# Tuning a nanobody against YvoA

An exposed β-strand poses a double chemical problem: a binder must satisfy its backbone hydrogen bonds while accommodating the side chains around it. At this site on the bacterial transcriptional repressor YvoA, those include a greasy isoleucine and tryptophan, with charged residues nearby.

Target sequence: MAATDIIERVRTALAGSSADIPLYKRLKAALEQVILSNALHAGERLPGERILADALGLSRVTVRKSFALLQEDGLLSRRHGARTEIASKVEKTLSTLTSFSEDIRSRGMEPGCIWLSKLISRPSPTEMMALGIGGSEQILRMQRIRTADGKPIAIEIASVPQRYLPAPELVGNSLYEALEARGFLPQRAVQRMRTRAASREDSERLACPPAAPLLVTERRCFLAQGEVVEYCETRYRGDVYDFVFELQR

Starting nanobody: EVQLVESGGGLVQPGRSLTLSCAASGFTVSKAPVGWYRQAPGKQRELVALIWVEYTLYADSVKGRFTISRDNAKNSIYLQMNSLRPEDTALYYCAKSKQSNYWDPDESELYWGQGTQVTVSS

Every structure and outcome here is a computed prediction, with no laboratory measurement behind it. Numbering runs sequentially along each chain, without an antibody scheme.

Initially, the binder's CDR3 loop pairs backbone to backbone with the strand, N101 with target C113, and W103 with target C113 and W115. CDR2 covers target I114, and framework K63 forms a salt bridge with target E204. All substitutions are in the binder.

## W52Y

In CDR2, W52 lies against target I114 and G150. How does predicted affinity change with W52Y?

It rises, and this candidate becomes the running best. Y52 keeps target G150 and trades I114 for T147, so the smaller ring may fit this spot more comfortably.

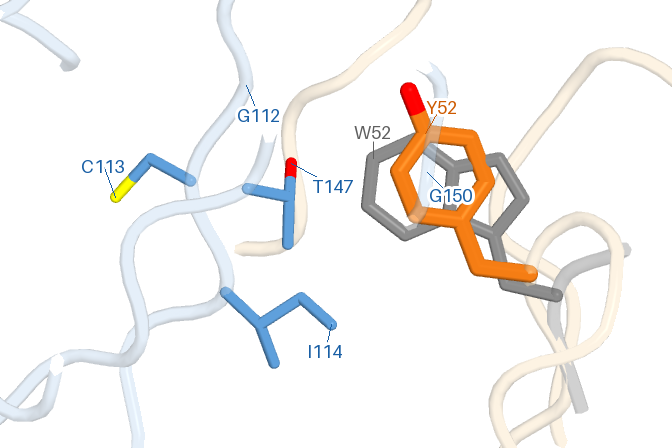
W52Y near target I114, T147 and G150, with the old side chain gray, the new one orange and target residues blue. Each close-up shows one of several predicted models, with close polar atoms joined by dashes; only those that persist from model to model count as bonds in the text.

## P33I

P33, in CDR1, has no steady target contact. True or false: with P33I, the binder is predicted to bind less well than the running best?

False; predicted binding improves, and I33 is kept. It makes no steady contact either, but N101 gains a hydrogen bond to the target's P111 backbone and touches G112. Meanwhile Y52 leaves target T147, and Q99 loses its hydrogen bond to target N173. The benefit is probably indirect, through loop positioning.

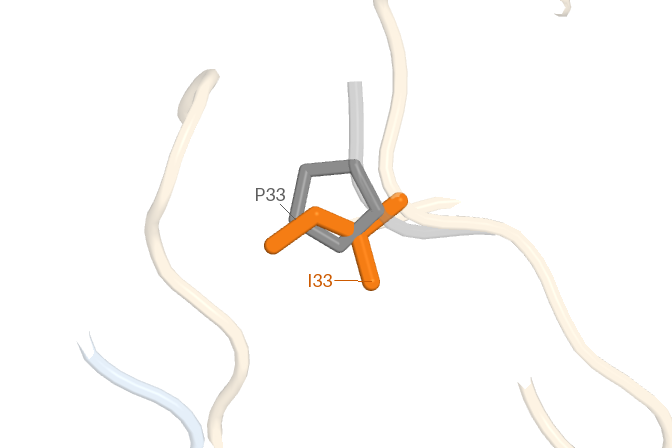
P33I, with no target residue close enough to draw.

## S100P

In CDR3, S100 also lacks a steady target contact. Is the binder expected to be worse after S100P?

No, it is predicted to bind better, and P100 is carried forward. Proline adds no steady contact itself; Y52 regains target T147, while N101 releases target P111 and G112. Proline restricts the backbone and may hold the loop ready for strand pairing.

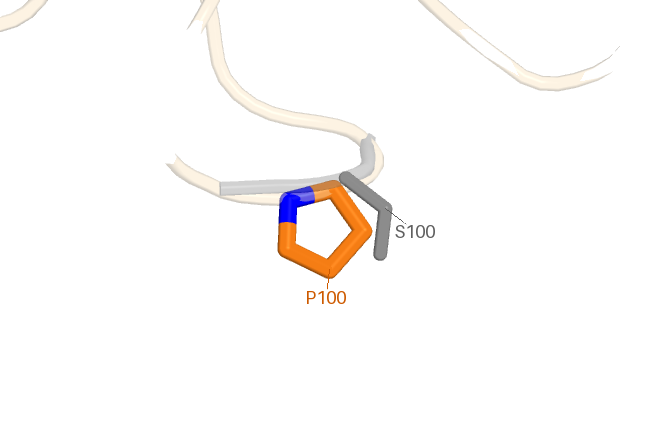
S100P, with no target residue within drawing range.

## D104K

D104, in CDR3, rests on target W115 and forms a salt bridge with target K118. If we introduce D104K, should we expect improvement?

No, expect a steep decline, so D104 stays. K104 still touches target W115 and hydrogen-bonds to N173, but the salt bridge disappears, and binder Y102 loses its hold on target W115. Placing a positive charge near the target's lysine is probably costly.

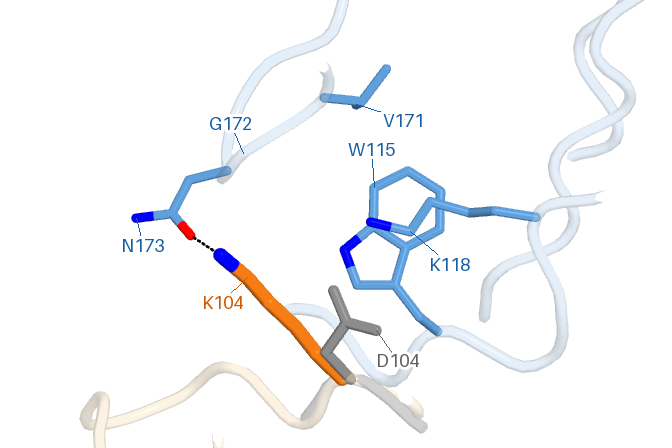
D104K beside target W115, K118 and N173.

## D104L

Here leucine replaces the same aspartate, the partner of target K118. Does D104L weaken or strengthen the modelled association?

It weakens it greatly and is dropped. L104 contacts target W115, G172 and N173, yet the salt bridge and Y102's contacts with target W115 are again missing. Both substitutions suggest that the carboxylate matters, and that greasy contact cannot replace it.

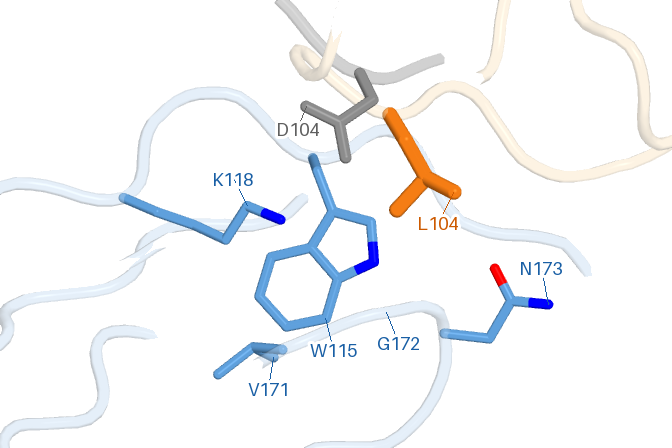
D104L among target W115, K118, G172 and N173.

## L57Q and Y102Q

In CDR2, L57 touches target I145. In CDR3, Y102 sits against target C113, W115, G172 and N173, hydrogen-bonding to W115. What happens to predicted affinity with L57Q and Y102Q together?

It falls, and neither is kept. Q57 only grazes target I114 and L116, while Q102 loses target G172 and the hydrogen bond. Binder Y55 also parts from target R205. Losing hydrophobic surface may hurt at either position, but their shares cannot be separated.

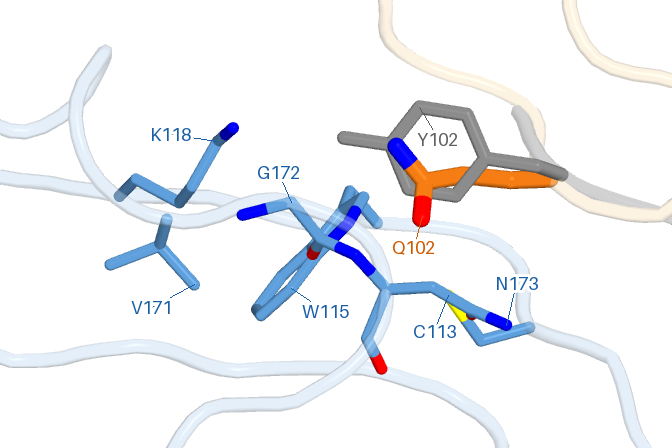
Y102Q near target C113, W115, G172 and N173.

## E109Q

The binder's E109, in CDR3, has no regular partner on the target. True or false: E109Q leaves predicted binding below that of the running best?

False; it is about the same, and E109 remains. Glutamine finds no partner either, suggesting that this charge matters little.

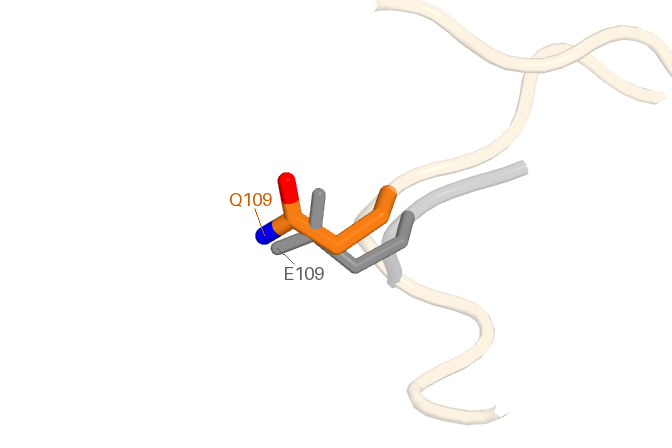
E109Q, with no target residue near enough to show.

## N101W

N101 pairs with target C113 through its backbone. Is the N101W candidate predicted to bind worse than the running best?

Yes, far worse, and it is set aside. The backbone hydrogen bond survives, although Y52 loses target T147. That hardly explains so large a drop; perhaps the bulky ring strains the loop's fit.

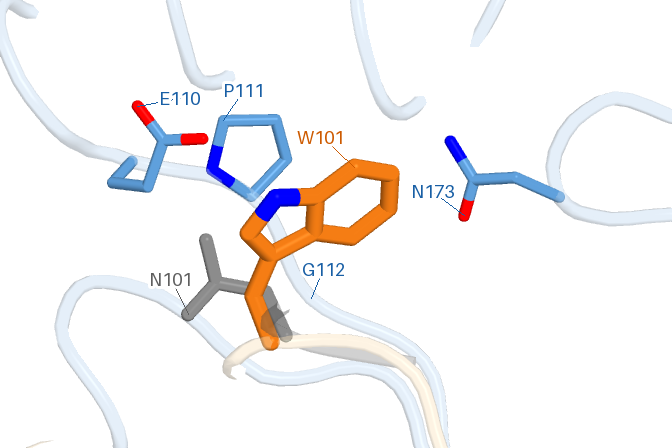
N101W beside target E110, P111, G112 and N173.

## D106P

In CDR3, D106 only brushes target E169. Should we expect D106P to improve the binder?

No, predicted binding declines sharply, and the substitution is rejected. The candidate cannot be placed reliably on the target. Proline removes a backbone NH and limits rotation, which may disrupt the loop's shape here.

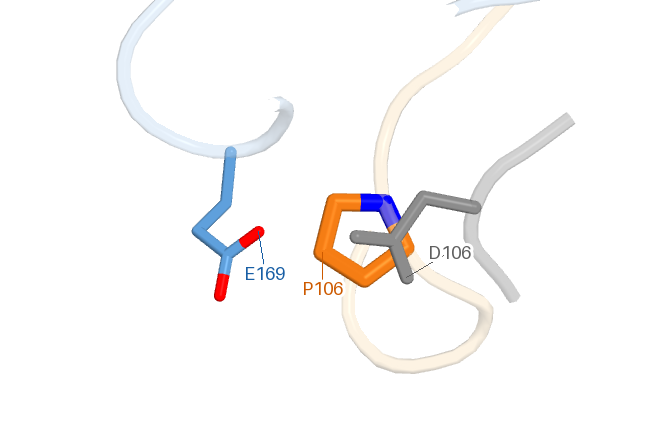
D106P near target E169, with the variant laid onto the earlier design's pose.

## Y52W

Y52 lies against target T147 and G150. Does restoring tryptophan with Y52W weaken or strengthen the predicted association?

It weakens it, so tyrosine stays. W52 touches both target residues and I114 as well, but wider contact need not mean better fit. Both directions of this swap favor the smaller ring.

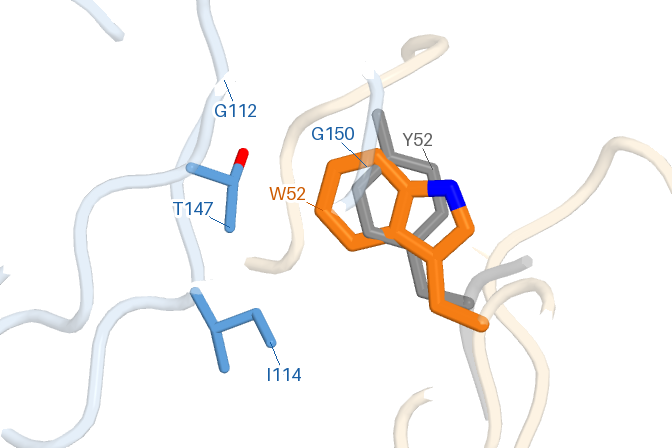
Y52W beside target I114, T147 and G150.

## Y102F and P105I

Y102 hydrogen-bonds to target W115, and P105, also in CDR3, rests on that same tryptophan. How does predicted affinity respond to Y102F with P105I?

It holds steady, and the running best is unchanged. F102 keeps the ring contacts without the hydrogen bond, while I105 reaches target S117 and K118 as well as W115. Both substitutions could be neutral, or their effects could cancel.

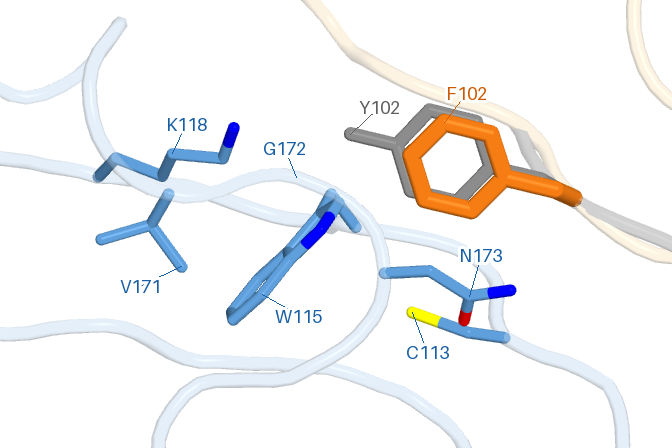
Y102F among target C113, W115, G172 and N173.

## W103M

W103 pairs with the backbone of target C113 and W115 and leans on I114. True or false: W103M lowers predicted binding?

True, so W103 is retained. Methionine preserves those contacts, but D104 no longer rests on target W115. The broad, rigid ring may support this stretch better than a flexible chain.

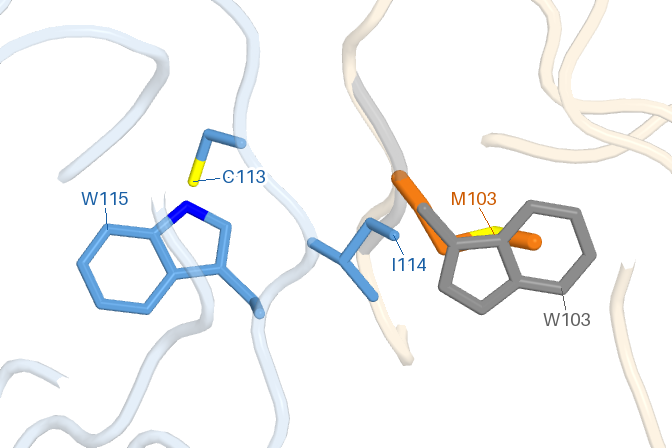
W103M along target C113, I114 and W115.

## N101L

Leucine now replaces N101, the backbone partner of target C113. Is the binder predicted to be worse after N101L?

Yes, much worse, and N101 stays. No reliable binding arrangement emerges. Leucine is close to asparagine in size, so polarity or backbone preference may matter beyond bulk alone.

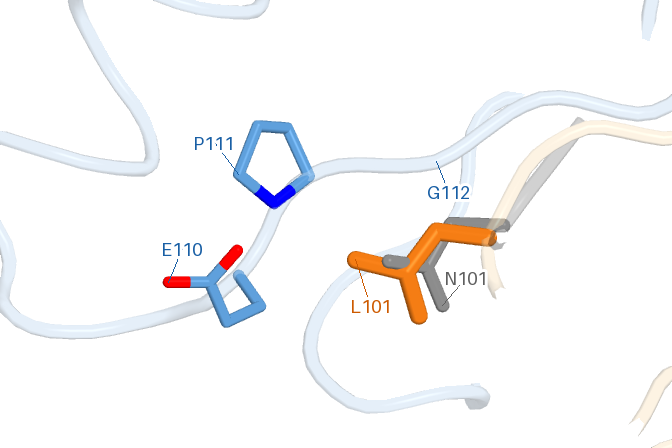
N101L near target E110, P111 and G112.

## N101F

This candidate puts phenylalanine at that same position opposite target C113. If we introduce N101F, should we expect a gain?

No, expect a large loss; the running best stands. F101 keeps the backbone bond and touches target E110, while Y52 loses target T147. All three hydrophobic replacements fare badly, suggesting a need for a small polar residue.

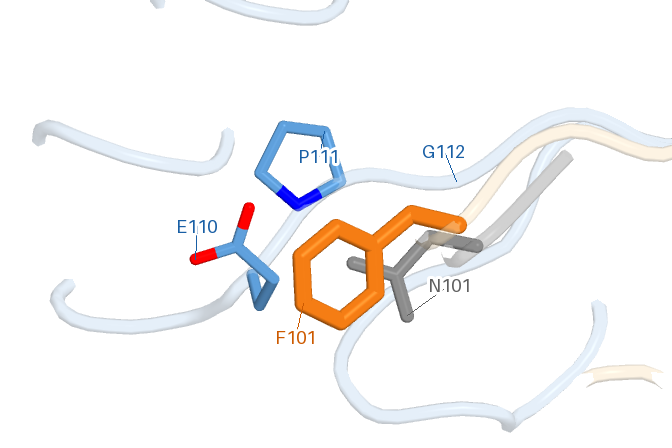
N101F beside target E110, P111 and G112.

## V34M and D106N

V34, in CDR1, has no steady target contact, and D106 just grazes target E169. Do V34M and D106N together weaken or strengthen the modelled association?

They strengthen it, and both are carried forward. The contacts are essentially unchanged and offer no explanation. N106 may ease repulsion from the target's negative E169, or M34 may improve the nanobody's internal packing, but neither substitution is tested alone.

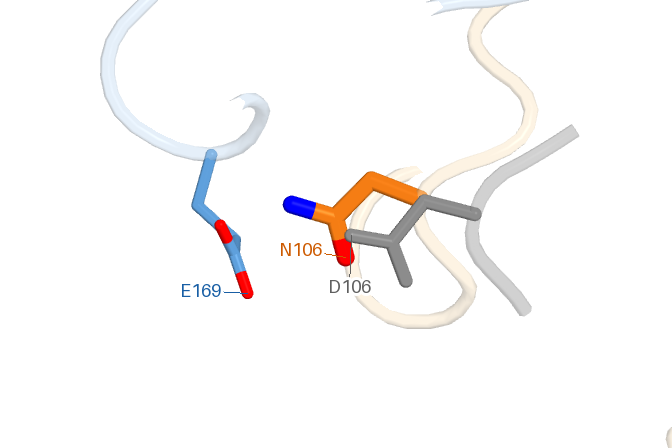
D106N near target E169.

## V53S and Y102F

In CDR2, V53 rests against target G150, while Y102 now hydrogen-bonds to the backbone of target G172. How does predicted affinity change with V53S and Y102F?

It falls, and both are discarded. S53 scarcely reaches target G150, and F102 keeps its packing but loses the hydrogen bond. Either loss could be responsible, since Y102F is never tried alone.

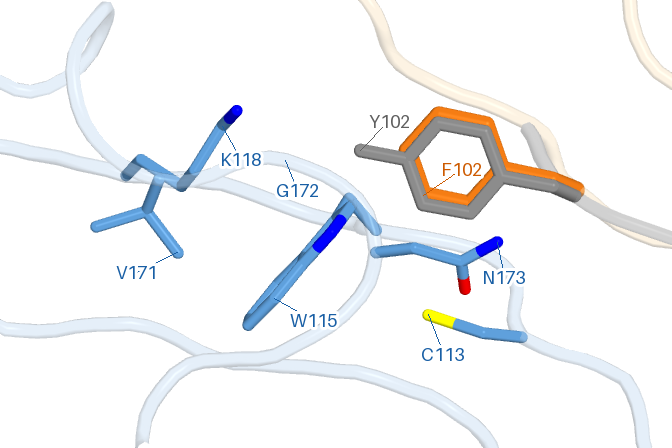
Y102F beside target C113, W115, G172 and N173.

## The resulting design

The best design overall carries P33I, V34M, W52Y, S100P and D106N. It is predicted to bind far better than the start, with a confidently modelled interface.

Final sequence: EVQLVESGGGLVQPGRSLTLSCAASGFTVSKAIMGWYRQAPGKQRELVALIYVEYTLYADSVKGRFTISRDNAKNSIYLQMNSLRPEDTALYYCAKSKQPNYWDPNESELYWGQGTQVTVSS

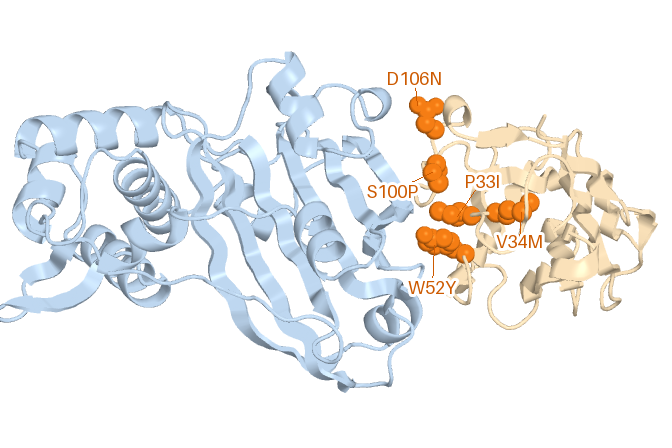
The final complex, with the target pale blue, the binder pale orange and side chains that differ from the start as orange spheres.

## What YvoA wants from a binder

The predictions favor a CDR3 that pairs with the target backbone at C113 and W115. They prefer small, polar N101, aromatic W103 and probably a ring at 102, with negative D104 facing target K118.

In CDR2, they favor tyrosine over tryptophan at 52. Binder L50 and Y55 cover target I114, V53 meets target G150, and framework K63 pairs with target E204, though none of these is tested alone. Away from direct contact, I33 and P100 help, as does the pairing of M34 with N106.

The predictions argue against hydrophobic residues at binder position 101, a positive or greasy residue at 104, methionine at 103 and proline at 106.